The target is a DUF1508 domain-containing protein from Actinomycetes.

Target sequence: MFNFKVTPDGQGSYVVSAGTRDILIWEKTAKNRSVSNLMEAFTMQDAYSLAHAASKRQGLFTGSLSDFESQCDMEIVAEDEPDPTNPDR

Starting nanobody, numbered sequentially along its chain like the target: QVQLVESGGGLVQAGDSLRLSCAASGRNLSNALMAWFRQAPGKEREFVAAIFMSEDDAYYADSVRGRFTISKDNAKNTVNLRMNSLKSEDTAIYYCAALLIFYDSSSGPTKAVTYWGQGTQVTVSS

Here is the predicted structure of the unmutated complex.
């Protein structure tokens, strides 16, 4: 799953996880959204729109993508430490 | 660094089945989005199937839904594509891909990186 930390203006933060169901919903929100496009180039706009779709489905945000973009800060939550025992050498 | 190595490609006849495997190494992939893409000669690379390593649900292109099954083995760090009822239009180089999001050190920006394998050829003769 992709994980997003969302901080609505004047409110506490929440974490939303975007999985397969959220990607399916997200694809339907605009013509140019697809898993193919995500895999080719994951952009910050993709991150915001996916976090918005996941937040809406999970009842954590109500409003348009424009509302979400103007009212919320968003960070992508990521793995901080790669595996140091990499066998690819 | 992430390495992806595909295997299991070959020449088969229409109606046959084939299983592709993708072995991943180099980083923790527990949160990766893993996918198969394919590219036929003279065409753009197209999406086939995807699965999060953290979920059991899979996503498929319409052209393969019901015929192909993507699966994962977290213990072996592998992703597989079982292809049933193969057609000549399935002839392509099949690529394994991994999308990871990571934060590099204390001050670096969050990075989204897609790693690609070298591909394995699947040829379906009529």

All structures and binding effects here are model predictions, so experiments might show something different.

## Mutant 1: S54P

Does the nanobody gain or lose predicted affinity with S54P? It loses affinity. In CDR2, S54 hydrogen-bonds to the backbone of the target's M1. Proline has no hydroxyl to offer and only grazes M1, and neighboring E55 loses its bond to the backbone of the target's T20. The missing bonds, perhaps along with a stiffer loop, may explain the drop. The starting design remains the running best.

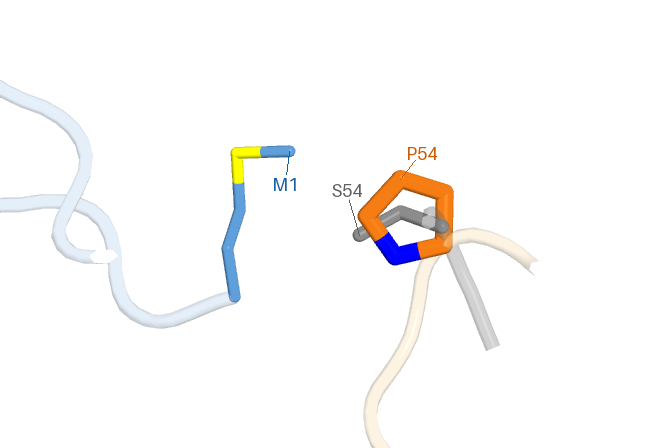
S54P beside the target's M1, with the old side chain in gray, the new one in orange and target residues in blue. Throughout, dashed lines are the polar contacts of just the one model drawn; the description keeps to bonds found in a majority of the models.

## Mutant 2: R27H and I101F

How do R27H and I101F together change predicted affinity? They raise it. In CDR1, R27 only brushes the target's P82, whereas H27 hydrogen-bonds to its E79. In CDR3, F101 keeps isoleucine's hydrophobic contacts with the target's F2, F42 and I76, reaches A78 and forms a backbone-to-backbone hydrogen bond with E79. The binder's F102 and Y103 also gain contacts along this target loop. Either mutation could be responsible, and both enter the running best.

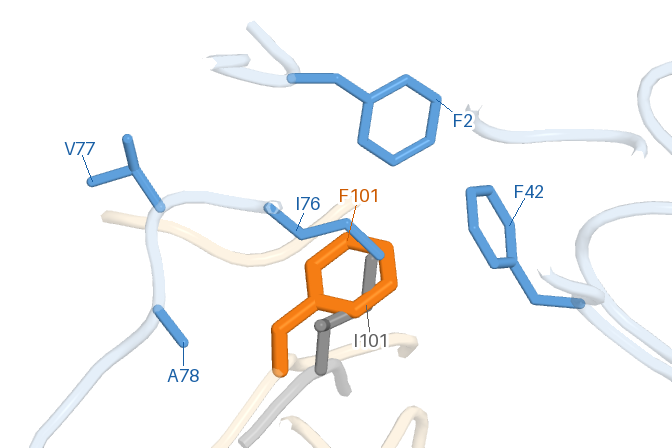
I101F among the target's F2, F42, I76, V77 and A78.

## Mutant 3: L33R and S106V

Are L33R and S106V predicted to help or hurt? Together they hurt badly, and the model can no longer place the binder reliably. L33 in CDR1 rests against the target's F2 and M39, while S106 in CDR3 has no lasting contact. Burying arginine's charge against hydrophobic side chains is the likelier problem, though the pair cannot be separated. Neither is kept.

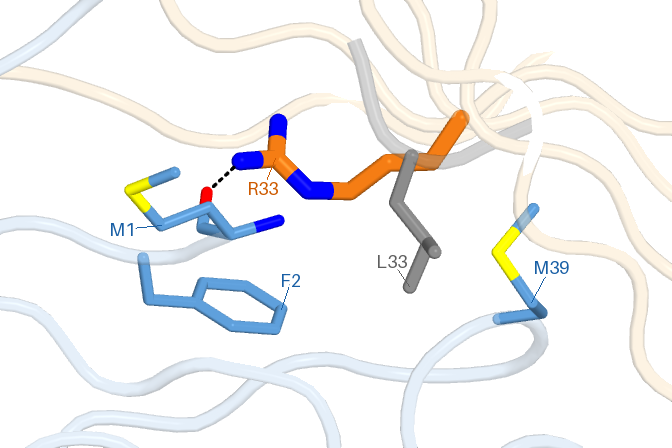
L33R near the target's M1, F2 and M39.

## Mutant 4: L99A

Is predicted binding preserved with L99A? No, it is greatly reduced. L99 in CDR3 lies against the target's F2, M39 and F42, but alanine reaches only M39. Shortening the side chain probably leaves a gap in this hydrophobic patch and exposes aromatic surface that leucine covers. L99 stays.

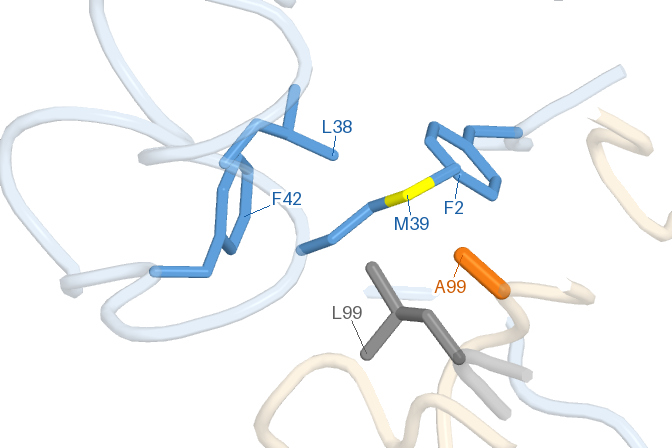
L99A with the target's F2, L38, M39 and F42.

## Mutant 5: N31L and F52A

Which way does predicted affinity move with N31L and F52A? Sharply downward, with no dependable binding arrangement left. N31 in CDR1 hydrogen-bonds to the target's E79, which a leucine side chain cannot do. F52 in CDR2 covers the target's M1, F2, G19 and I23, far more surface than alanine could span. Either loss could matter, and both mutations are dropped.

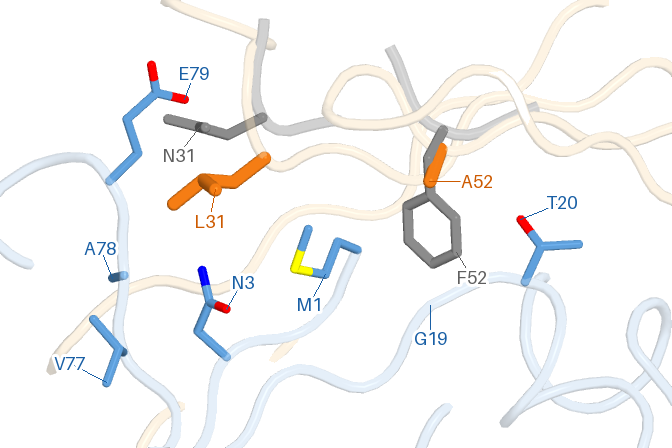
F52A and N31L, with target residues including M1, G19, T20 and E79.

## Mutant 6: L33M

Does the L33M mutant gain or lose predicted affinity? Neither; it is about the same. Methionine keeps leucine's contacts with the target's F2 and M39 and extends to its V35. This CDR1 position seems to accept another hydrophobic side chain of similar size, but the extra reach brings no clear benefit. The running best keeps L33.

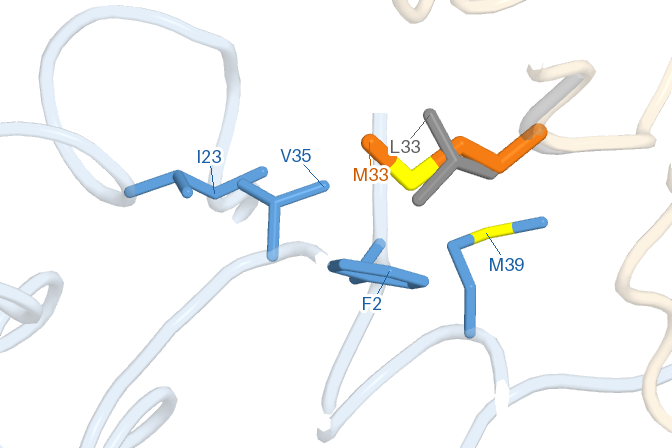
L33M with the target's F2, I23, V35 and M39.

## Mutant 7: Y103G and T114Y

How do Y103G and T114Y, both in CDR3, change predicted affinity? They lower it steeply. Glycine retains the backbone bond to the target's E79 but gives up tyrosine's other contacts with A78 and E79. Y114 trades threonine's bond to the target's M39 backbone for bonds to the L38 and F42 backbones, while the binder's A112 loses touch with F42. A floppier loop or crowding by the new ring could be to blame. Neither mutation is kept.

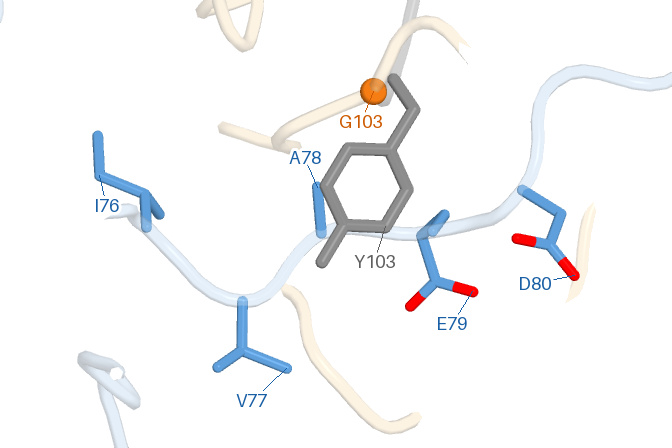
Y103G beside the target's I76, V77, A78, E79 and D80.

## Mutant 8: S105D

Is S105D expected to help or hurt? Neither, to any clear degree. S105 in CDR3 just skims the target's E81, and aspartate makes no stable contact. An added negative charge might be repelled by this acidic stretch, but the position probably sits too far out for that to matter. The running best is unchanged.

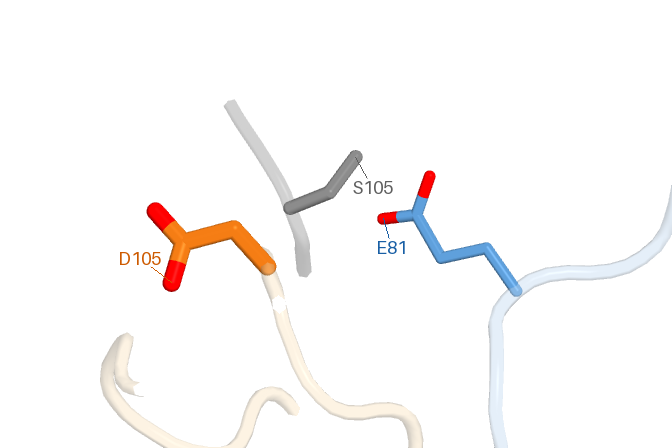
S105D near the target's E81.

## Mutant 9: F101L

Does predicted binding hold up with F101L? No, it is reduced. Leucine still meets the target's F2, F42 and I76 and adds F4, but loses A78 and the backbone bond to E79. The binder's F102 and Y103 shed contacts too. A flat aromatic ring may fill this site and position CDR3 better than leucine does. F101 stays.

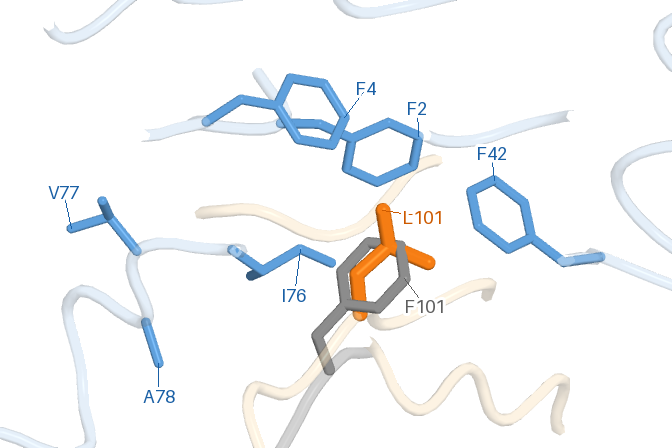
F101L among the target's F2, F4, F42, I76, V77 and A78.

## Mutant 10: F101V and F102L

In which direction do F101V and F102L move predicted affinity? Downward. Valine touches the target's I76 and A78 but loses F2, F42 and the backbone bond to E79. Next door, F102 lies along the target's E79, E81 and P82, whereas L102 only brushes A78. Both positions give up contacts, so this mutant alone cannot assign the cost. The pair is rejected.

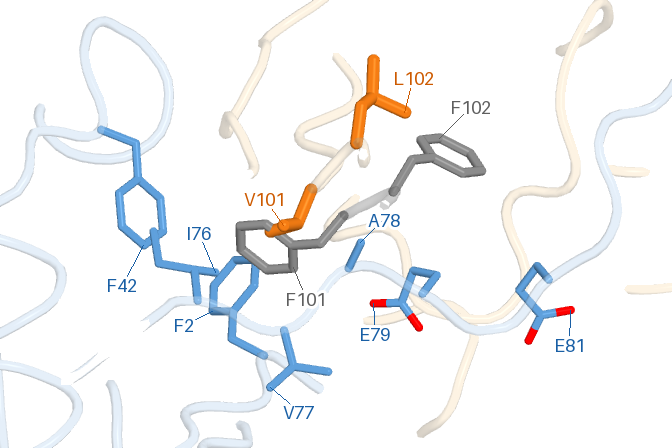
F101V and F102L, with target residues including F2, F42, I76, A78, E79 and E81.

## Mutant 11: F52L and L99M

Do F52L and L99M bring a gain or a loss in predicted affinity? A large loss. L52 keeps the target's M1, G19 and I23, and M99 keeps M39 and F42 while adding L38. Both, however, lose the target's F2. Uncovering that ring from CDR2 and CDR3 at once may explain why two conservative swaps cost so much, though their shares are unknown. Neither carries forward.

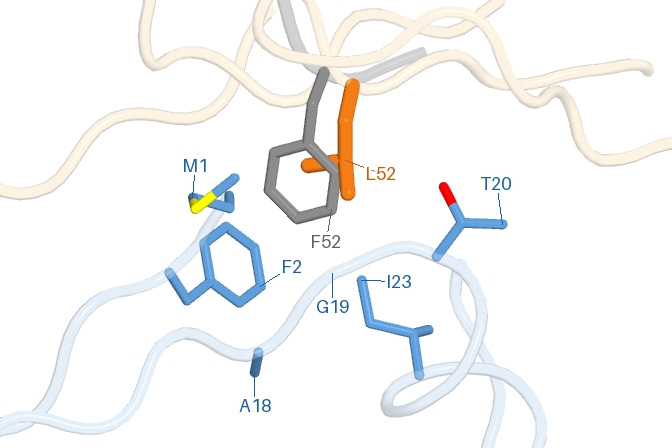
F52L with the target's M1, F2, A18, G19, T20 and I23.

## Mutant 12: F101Y

What does F101Y do to predicted affinity? It lowers it greatly. Tyrosine gains a hydrogen bond to the backbone of the target's M1 and still touches F2, I76 and A78, but loses F42 and the backbone bond to E79. Accommodating the hydroxyl probably pulls the ring out of its hydrophobic seat, at a price the new bond does not repay. F101 is retained.

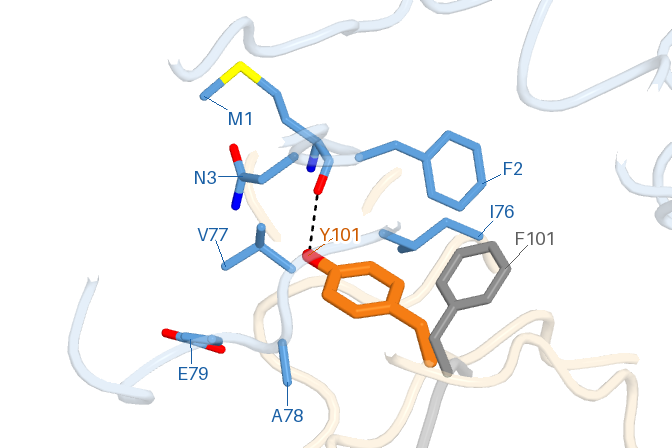
F101Y with target residues including M1, F2, I76, A78 and E79.

## Mutant 13: F102L

Is F102L on its own predicted to help or hurt? It helps. Leucine gives up the ring's contacts with the target's E79, E81 and P82 and barely reaches A78. Elsewhere, the binder's N31 gains a backbone bond to E79, L99 reaches the target's L38, and F101 reaches its F4. Removing a bulky ring from an acidic loop may let the neighbors settle better, although the contacts alone do not establish why. F102L joins the running best, and the result points to F101V as the harmful half of mutant 10.

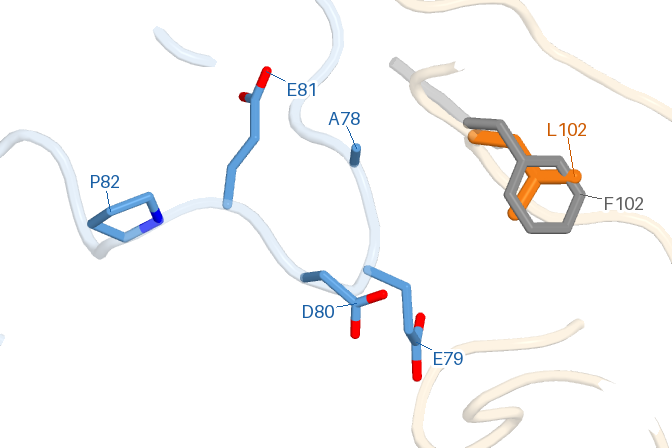
F102L beside the target's A78, E79, D80, E81 and P82.

## Mutant 14: H27I and F101V

Is predicted binding preserved with H27I and F101V? No, it falls a long way. H27 now touches the target's E79 and hydrogen-bonds to D80, while nonpolar isoleucine makes no lasting contact. Of the target's F2, F4, F42, I76 and V77 around F101, valine keeps only I76, and the backbone bond to E79 disappears. Valine again looks too small, but the loss of histidine may contribute. Both mutations are discarded.

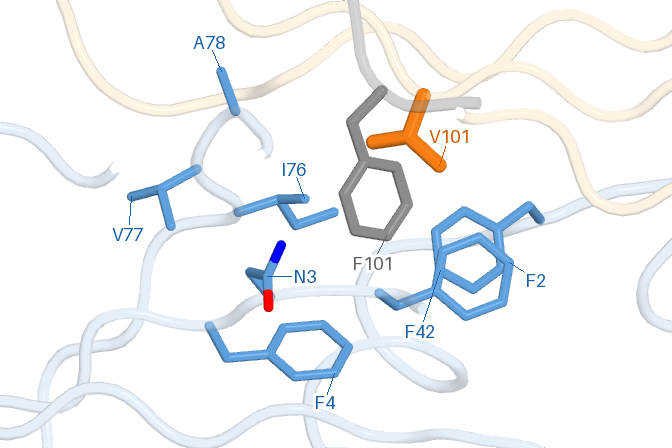
F101V with target residues including F2, F4, F42, I76 and V77.

## Mutant 15: L99I

Which way does L99I send predicted affinity? Steeply downward. Isoleucine keeps the target's F2, M39 and F42 and loses L38, a small contact change that hardly accounts for the size of the drop. Its branch lies closer to the backbone than leucine's and may fit poorly here. Together with L99A, this suggests that both size and shape matter, and L99 stays.

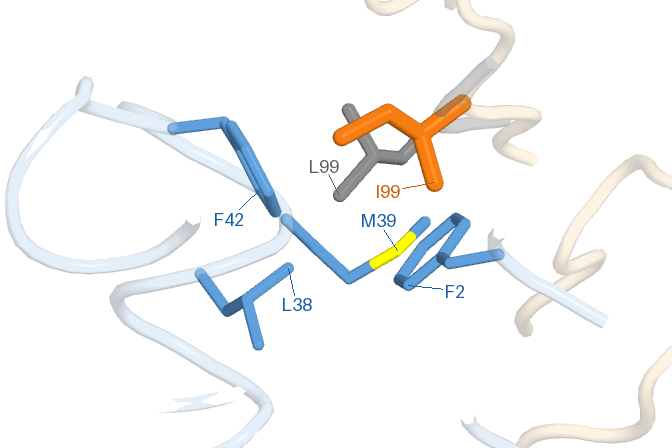
L99I with the target's F2, L38, M39 and F42.

## Mutant 16: F101I

Does the binder gain or lose predicted affinity with F101I, which restores the starting residue? It loses a great deal. Isoleucine touches the target's F2, F42, I76 and A78 but misses F4 and V77, and the backbone bonds from binder positions 31 and 101 to E79 both vanish. Since H27 is still present, this isolates the value of phenylalanine in the running best and suggests it contributes to the gain in mutant 2. F101 remains.

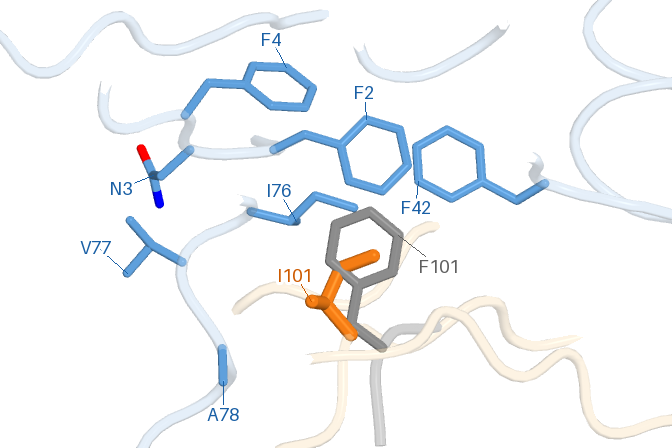
F101I with target residues including F2, F4, F42, I76, V77 and A78.

## Mutant 17: Y59I

How does Y59I change predicted affinity? It raises it. In the running best, Y59 of CDR2 leans on the target's L24 and V35, without the hydrogen bond to the target's E27 seen in the starting design. Isoleucine keeps both contacts and adds T20 and I23, while the binder's D57 regains a backbone bond to T20. A compact, branched side chain probably nestles more closely against these helical residues. Y59I enters the running best.

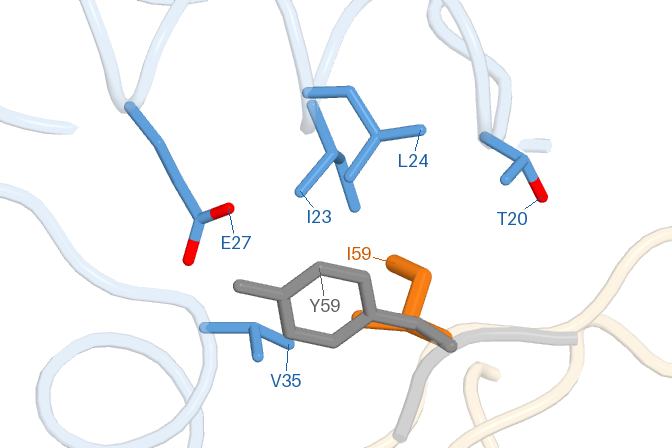
Y59I with the target's T20, I23, L24, E27 and V35.

## Mutant 18: N28G

Is N28G predicted to help or hurt? Neither; the result is about level. N28 in CDR1 touches the target's E81, whereas glycine bonds to E79 through its backbone. The binder's S30 also gains a bond to E79, but F101 loses its own and L100 slips away from that residue. These exchanges appear to cancel out, and N28 is kept.

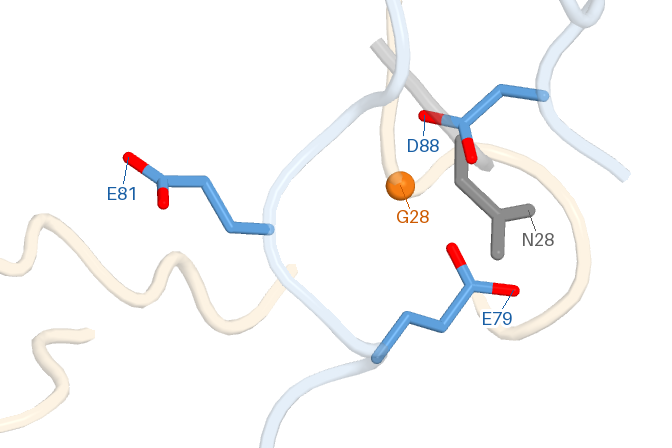
N28G near the target's E79, E81 and D88.

## What this target wants

The best design overall is mutant 17, carrying R27H, Y59I, I101F and F102L. It is predicted to bind far better than the starting nanobody, with a confidently modelled interface.

Final sequence: QVQLVESGGGLVQAGDSLRLSCAASGHNLSNALMAWFRQAPGKEREFVAAIFMSEDDAIYADSVRGRFTISKDNAKNTVNLRMNSLKSEDTAIYYCAALLFLYDSSSGPTKAVTYWGQGTQVTVSS

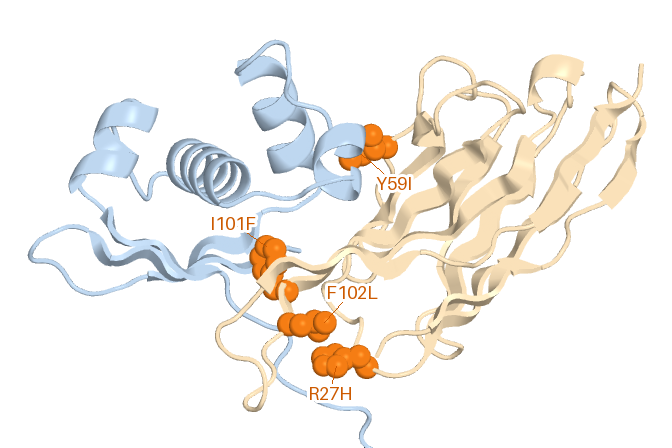
The whole final complex, with the target in pale blue, the binder in pale orange and side chains that differ from the start as orange spheres.

The predictions favor a closely fitted hydrophobic center over the target's F2, M39 and F42. Binder position 101 does best with phenylalanine, ahead of smaller aliphatic residues and tyrosine, and position 99 with leucine. Position 33 accepts leucine or methionine. F52 also covers the target's F2 and is worth keeping, though it is only ever changed alongside another residue. Toward the edges, smaller can be better: isoleucine at 59 and leucine at 102 are both favored over the original aromatic rings.

Around this center, the favored design keeps polar anchors. The binder's S54, E55 and D57 hydrogen-bond to the target's M1 or T20, its T114 to the M39 backbone, and the backbones of its N31, A32 and F101 to E79. Framework R45 forms a salt bridge with the target's E40, though no mutant tests it.

The predictions argue against proline at 54, shrinking or reshaping the side chains at 99 and 101, and probably a charge at 33. They also give no reason to chase extra hydrogen bonds at the expense of hydrophobic fit.